The target is a bacterial NIPSNAP domain-containing protein: MNHYLIELYTPNAAWKGLAIEERKKYLNEVGTAMSGLYEAGVKALTLSPLSPDVDQTSEHQFLAVWSFPDQDTCDALLAGIKASRWYNYFDHVNAAGKETGFLEHLDTLTTIK

Starting antibody Fv, numbered sequentially along each chain: VH: QVQLVQSGAEVKKPGSSVKVSCKASGGTLTLSVISWVRQAPGQGLEWMGWIVPVFGLANYAQKFQGRVIITADESSNTAYMELNSLKSEDTAVYYCAKVKLFPDDEMPNSFVFALDIWGQGTMVTVSS VL: DIVLTQTPLSLPVSLGDQASISCRSSQSLLSDDGNNYLHWYLQKPGQSPKLLIYKVSNRASGVPDRFSGSGSGTDFTLKISRVEAEDLGVYFCSQQVGVLRFTFGAGTKLELK

Computed backbone of the complex, before any changes:
């Protein structure tokens, strides 16, 4: 059963203050590290700019959606993002959850106190 | 530029274990992927496994599953490969190598990885 | 299991010769994305292997243009237009399997006649 992480993020002043070559080097290192998670079954479902003109949207600039085969790989990505100092350069709002069935989800919403 | 310096040669008896170190300088191992490859005398190259320290993830070739443990110590900027239950056929030079992601301007979603920077190798001799 | 077969195993040359080394795979290396994930390494005498060519035909940094790679599917070739003394050593083809797994051919020794 899949787990999901959604990231909404925006480059901050620290990122914008880096020279282009420094940005390239850091992103190459991040992309290289991500290869281990891809081999472990993590998938980037999308990495994209936010679409404009969406109701109830965020002011963030980018969207990442990830799927994970288990909680351990999701935890590894979350811990790794922190350890990589990614949050020094990007401001985030994150959401995570485990896949459930459609009817199960509706029942959950129905019985919420 | 990152450089990888490995521990010195070792002579081991069958049934024992060896732990080879691979220390990085000129960069941190945290976001690196470190792969281990061995070469028996007069033979070709054999991939053993990898580690990604930032995620705490390691993976091993099926041949070595259960006998090899690959770890990293971020405080010392060093990766390790431990091979247990040594046999004479484990006599080889053991290399660590850093994986690099290569861009593809024509296919930007392609993931091209290769072993870019190699350590100098560590000779492990297993003899009675 | 995909096996990489290199021919010849030994290639005696004179300096200035053109050299050609073959790598044949037991199954097609052509991925769904149209790429062949095949690399070449050179191991000079007494040295560690060094990346020479990645993804069939791309020279690694600092590799002279006398080296060229070609091929697709099951048949791949490394050519040296004019052999120099520094080119002597063992050439390995290598397949990138999945994301981070690698296999290697048995090697071709380029040596002086």
């Amino acid at each position: 059963m899949n787990h999901y992480l959604i990231e909404l993020y925006t480059p901050n002043a620290a990122w914008k203050g880096l020279a282009i070559e420094e940005r390239k080097k850091y992103l190459n290192e991040v992309g290289t590290a991500m290869s281990g998670l891809y081999e472990a079954g993590v998938k980037a479902l999308t990495l994209s700019p936010l679409s404009p003109d969406v109701d109830q949207t965020s002011e963030h600039q980018f969207l990442a959606v990830w799927s994970f085969p288990d909680q351990d790989t999701c935890d590894a990505l979350l811990a790794g993002i922190k350890a990589s100092r990614w949050y020094n350069y990007f401001d985030h709002v994150n959401a995570a959850g485990k896949e459930t069935g459609f009817l199960e989800h509706l029942d959950t919403l129905t019985t919420i106190k | 530029q990152v450089q990888l310096v490995q521990s010195g040669a070792e002579v081991k008896k069958p049934g024992s274990s060896v732990k080879v170190s691979c220390k990085a300088s000129g960069g941190t191992l945290t976001l690196s992927v470190i792969s281990w490859v061995r070469q028996a005398p007069g033979q070709g190259l054999e991939w053993m496994g990898w580690i990604v320290p930032v995620f705490g993830l390691a993976n091993y070739a099926q041949k070595f599953q259960g006998r090899v443990i690959i770890t990293a110590d971020e405080s010392s900027n060093t990766a390790y490969m431990e091979l247990n239950s040594l046999k004479s056929e484990d006599t080889a030079v053991y290399y660590c190598a850093k994986v690099k992601l290569f861009p593809d301007d024509e296919m930007p979603n392609s993931f091209v990885f290769a072993l870019d920077i190699w350590g100098q190798g560590t000779m492990v001799t297993v003899s009675s | 299991d995909i096996v990489l077969t290199q021919t010849p195993l030994s290639l005696p040359v004179s300096l200035g010769d053109q050299a050609s080394i073959s790598c044949r795979s037991s199954q097609s290396l052509l991925s769904d994305d149209g790429n062949n994930y095949l690399h070449w390494y050179l191991q000079k005498p007494g040295q560690s292997p060094k990346l020479l060519i990645y993804k069939v035909s791309n020279r690694a940094s600092g590799v002279p243009d006398r080296f060229s790679g070609s091929g697709s599917g099951t048949d791949f070739t490394l050519k040296i237009s004019r052999v120099e003394a520094e080119d002597l050593g063992v050439y390995f083809c290598s397949q990138q399997v999945g994301v981070l797994r690698f296999t290697f051919g048995a090697g071709t020794k380029l040596e002086l006649k």

All structures and binding outcomes here were computed, not measured.

The first variant paired K100Q in the heavy chain (HC) with G98R in the light chain (LC). HC Lys100 had grazed target Asn28 and Thr32, and LC Gly98 had grazed Glu39 (residues without a chain label are the target's). Predicted binding improved, and both mutations were kept. HC Gln100 hydrogen-bonded to Asn28, while LC Arg98 found no steady partner. The amide pairing may have helped, though neither mutation was tested alone.

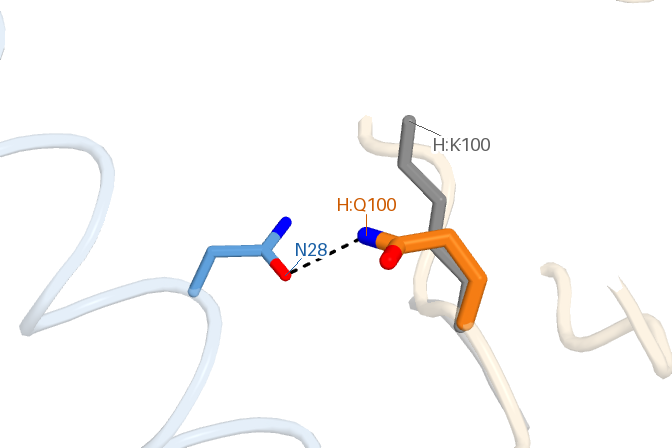
HC K100Q beside Asn28, with the old side chain gray, the new one orange and the target blue. Here and below, any dashes link polar atoms that lie close in one sampled model; some don't hold up in repeat predictions, and the text doesn't count them.

Next came HC V54Y and LC V99Y. The HC valine had rested against Gly80, Ala83 and Ser84, and the LC valine had brushed Ser35 and Glu39. Against the best design so far, the pair was predicted to be strongly detrimental. The complex could not be modelled reliably, so crowding by the larger rings is only a guess.

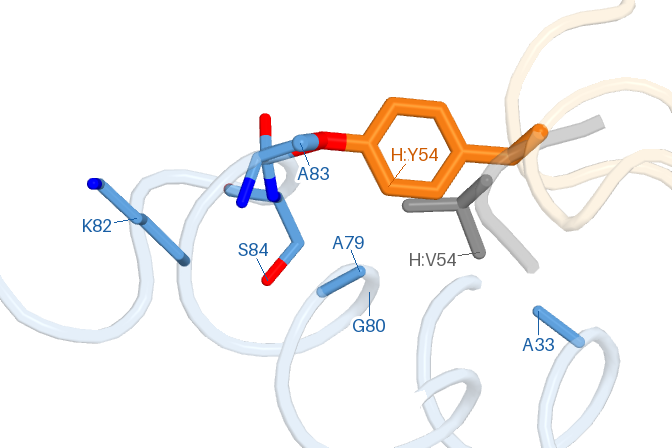
HC V54Y with target Gly80, Ala83 and Ser84.

HC L31I, V33M and F55Y were tried with LC L100M. HC Leu31 had touched Tyr26, Glu29 and Ser84, HC Val33 had met Thr32, and LC Leu100 had met Ser35. HC Phe55 had nestled among Ala33, Met34, Leu37, Ala76, Leu77 and Gly80. The prediction was a large loss of affinity. HC Tyr55 lost Met34 and Leu77, and HC Ile31 lost Tyr26, although HC Lys98 gained a salt bridge to Glu29. One possible cause was the tyrosine hydroxyl, which is costly to bury in a nonpolar patch.

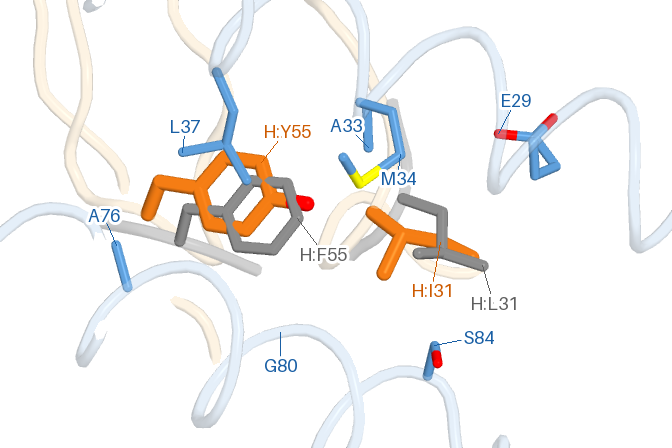
HC F55Y and L31I with target Glu29, Met34, Leu37 and Ser84.

Another variant combined HC V52T and F111W with LC L100Y and R101Y. In that order, the old residues had contacted Ala33, grazed Tyr38, contacted Ser35 and formed a salt bridge with Glu39. Modelled binding was severely impaired. LC Tyr100 hydrogen-bonded to the backbone of Thr32 and Gly36, and HC Trp111 reached Gly31, but the salt bridge vanished and HC Thr52 made only light contact. The losses probably outweighed the new bonds.

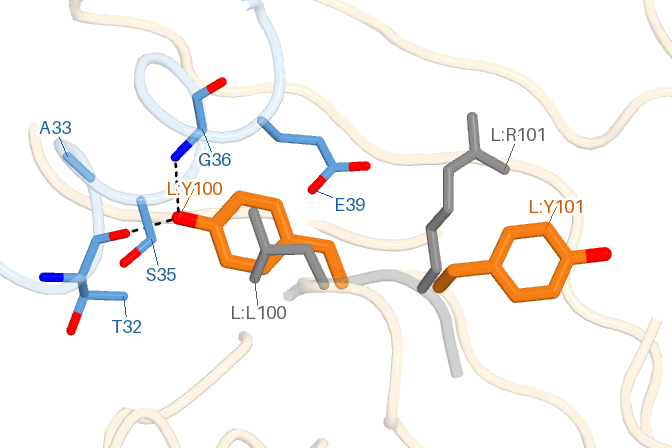
LC L100Y and R101Y with target Thr32, Gly36 and Glu39.

HC L31V and V99F changed the leucine lying against Tyr26, Glu29 and Ser84 and a valine that skimmed Thr32. For predicted binding, this was highly detrimental. HC Val31 traded Tyr26 for Val30, HC Phe99 gained nothing, and HC Gln100 lost its bond to Asn28. Valine may have been too short to reach Tyr26.

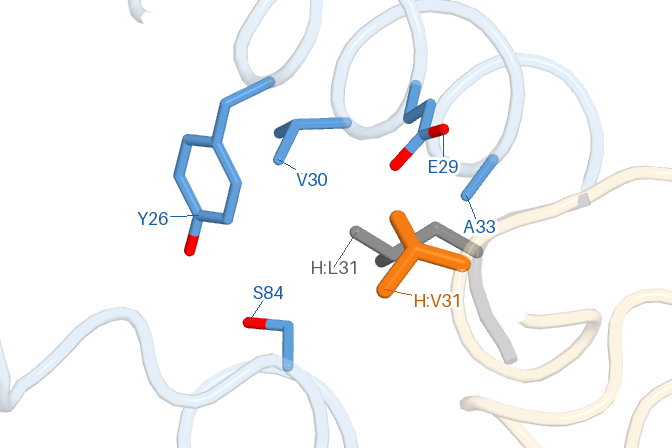
HC L31V with target Tyr26, Glu29, Val30 and Ser84.

HC F55V and L57S came with LC R98Y and R101E. HC Phe55 had filled the nonpolar patch, with HC Leu57 alongside on Gly36, Leu37 and Ala40. LC Arg98 had lacked a stable contact, while LC Arg101 had paired with Glu39. Computed affinity fell sharply. No trustworthy binding geometry emerged, but shrinking two hydrophobic side chains and placing an acid near Glu39 could both have hurt.

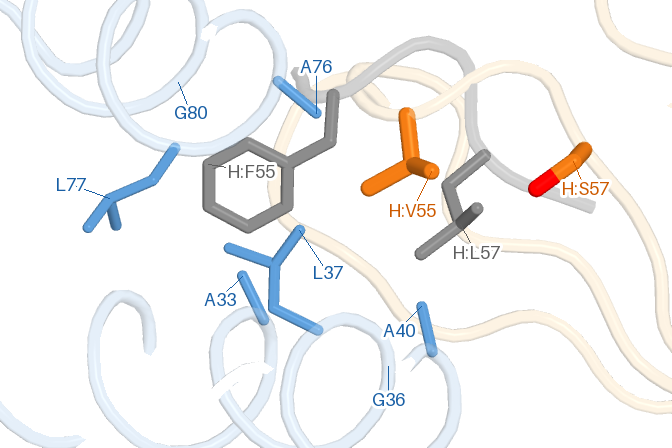
HC F55V and L57S with target Leu37, Ala40 and Leu77.

HC F55N and L57V altered just those two hydrophobic neighbors, which had shared Leu37. Binding was predicted to be greatly impaired. HC Asn55 retained only Ala76, and HC Val57 made only glancing contacts. This suggested that smaller or more polar side chains could not cover the patch.

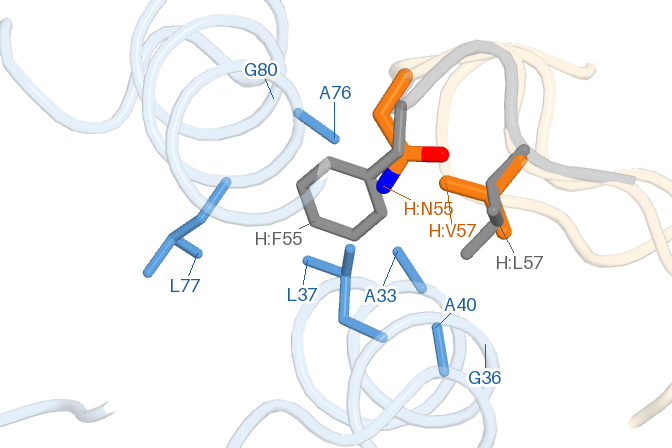
HC F55N and L57V with target Gly36, Leu37 and Ala76.

HC L31I and V33I replaced the leucine next to Tyr26, Glu29 and Ser84 and the valine on Thr32. The pair was detrimental to modelled binding. Both isoleucines kept their predecessors' partners, so the contacts did not explain the decline.

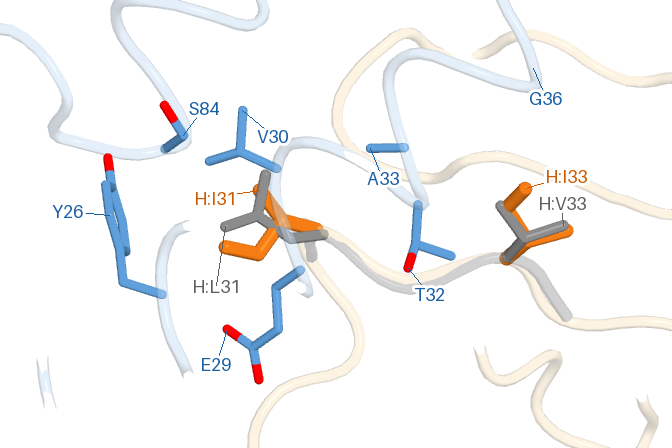
HC L31I and V33I with target Tyr26, Glu29, Thr32 and Ser84.

HC V33I, F55L and L101W were combined with LC R101E. HC Leu101 had touched Gly31 and made a backbone hydrogen bond to Asn28, and the others had engaged Thr32, the nonpolar patch and Glu39. The predicted outcome was a large loss of affinity. HC Leu55 held only Leu37 and Ala76, HC Trp101 lacked the backbone bond, and LC Glu101 sat close to Glu39. Thinner packing and charge repulsion were both plausible causes.

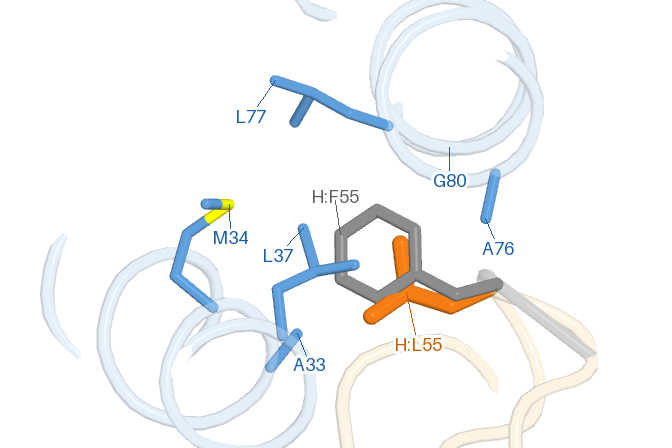
HC F55L with target Met34, Leu37, Ala76 and Leu77.

HC L31I, at the Tyr26 contact, was then paired with HC L101D, at the contact with Asn28 and Gly31. Computed binding was badly impaired. HC Ile31 kept its partners, but HC Asp101 lost the backbone bond and merely skimmed Asn28 and Thr32. The drop exceeded that of HC L31I with V33I, hinting that a carboxylate suited this spot poorly.

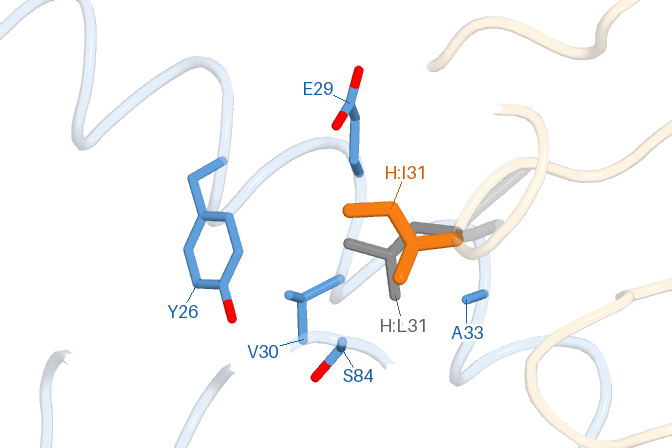
HC L31I with target Tyr26, Glu29 and Ser84.

HC T28S went in with LC Q96N, R98S and V99P. Only LC Val99 had made even light contact, with Ser35 and Glu39. For predicted binding, the set was roughly neutral, and it was not kept. LC Ser98 hydrogen-bonded to Glu39 and LC Pro99 grazed it, while HC Gln100 lost its bond to Asn28. The gains and losses may have cancelled.

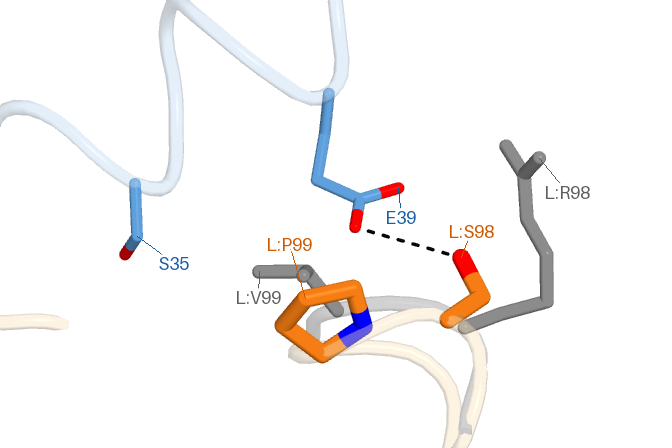
LC V99P and R98S with target Ser35 and Glu39.

HC F55H and LC L100Y replaced the ring in the nonpolar patch and the leucine on Ser35. A large loss of affinity was predicted. Both new residues hydrogen-bonded to the target's backbone, but HC His55 no longer reached Ala76, Leu77 or Gly80. Polar bonds apparently could not make up for a ring spanning both helical stretches.

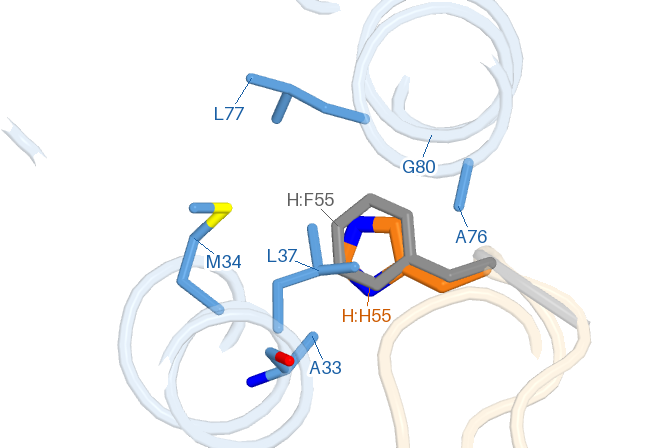
HC F55H with target Ala33, Leu37, Ala76 and Gly80.

HC L101R and F113L accompanied LC L100R and R101D. HC Leu101 had engaged Asn28 and Gly31, HC Phe113 had covered Thr32 and Ser35, and the LC pair had met Ser35 and Glu39. Modelled binding was heavily impaired. Both arginines found contacts, but HC Leu113 only brushed Ser35, and the Glu39 salt bridge and the HC Gln100 hydrogen bond disappeared. Any of those losses could have contributed.

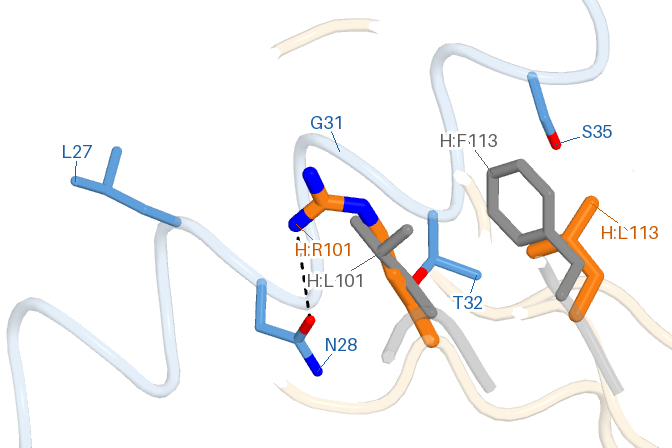
HC L101R and F113L with target Asn28, Gly31, Thr32 and Ser35.

HC V33I and LC L100F enlarged the residues on Thr32 and Ser35. This was predicted to be detrimental to binding. Both contacts survived and LC Phe100 added Gly36, yet HC Gln100 and HC Leu101 lost their hydrogen bonds to Asn28. The extra bulk may have shifted how CDR-H3 met the target.

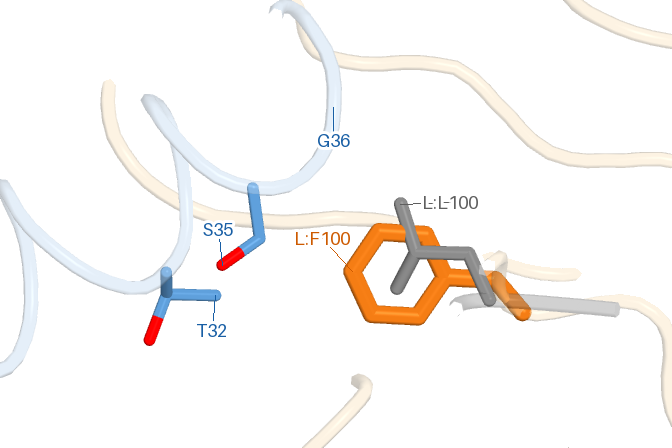
LC L100F with target Thr32, Ser35 and Gly36.

HC P103I and F111M were tried with LC D33N and V99P. HC Pro103 had grazed Asn28, HC Phe111 had grazed Tyr38, and LC Val99 had skimmed Ser35 and Glu39, while LC Asp33 had no regular partner. Predicted binding improved over the best design so far, and all four were kept. LC Pro99 settled against Glu39, HC Met111 brushed Gly31, and the other two made no lasting contact. Elsewhere, HC Leu101 regained Thr32 and HC Trp50 lost Glu39. The loops may have fitted better, but no single mutation could be credited, and LC V99P had also appeared in a neutral variant.

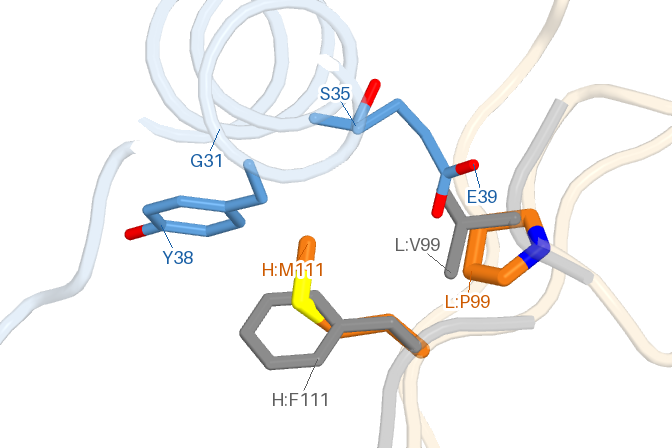
LC V99P and HC F111M with target Gly31, Ser35, Tyr38 and Glu39.

That variant was the best overall, with predicted binding far better than at the start. It carried HC K100Q, P103I and F111M plus LC D33N, G98R and V99P: VH: QVQLVQSGAEVKKPGSSVKVSCKASGGTLTLSVISWVRQAPGQGLEWMGWIVPVFGLANYAQKFQGRVIITADESSNTAYMELNSLKSEDTAVYYCAKVQLFIDDEMPNSMVFALDIWGQGTMVTVSS VL: DIVLTQTPLSLPVSLGDQASISCRSSQSLLSDNGNNYLHWYLQKPGQSPKLLIYKVSNRASGVPDRFSGSGSGTDFTLKISRVEAEDLGVYFCSQQVRPLRFTFGAGTKLELK

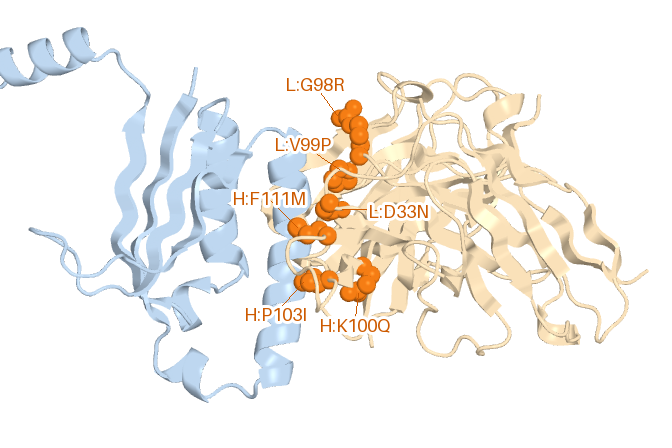
The final complex, with the target pale blue, the binder pale orange and the mutated side chains as orange spheres.

For this target, the predictions favored a hydrophobic core built on HC Phe55, spanning the Ala33 to Leu37 and Ala76 to Gly80 stretches and flanked by aliphatic HC Val52, Val54 and Leu57. They also favored keeping HC Leu31 by Tyr26, HC Val33 on Thr32, and HC Phe113 and LC Leu100 on Ser35. The preferred polar contacts were hydrogen bonds to Asn28 from HC Gln100 and Leu101, plus a CDR-L3 arginine near Glu39, a role filled earlier by LC Arg101 and finally by LC Arg98.

Predicted gains came from changing residues that had little or no contact. The things to avoid were replacing HC Phe55 or Leu31, even conservatively, enlarging HC Val33 or LC Leu100, and putting an acid at HC 101 or LC 101. Since every variant carried several mutations, these preferences for individual positions remain inferences.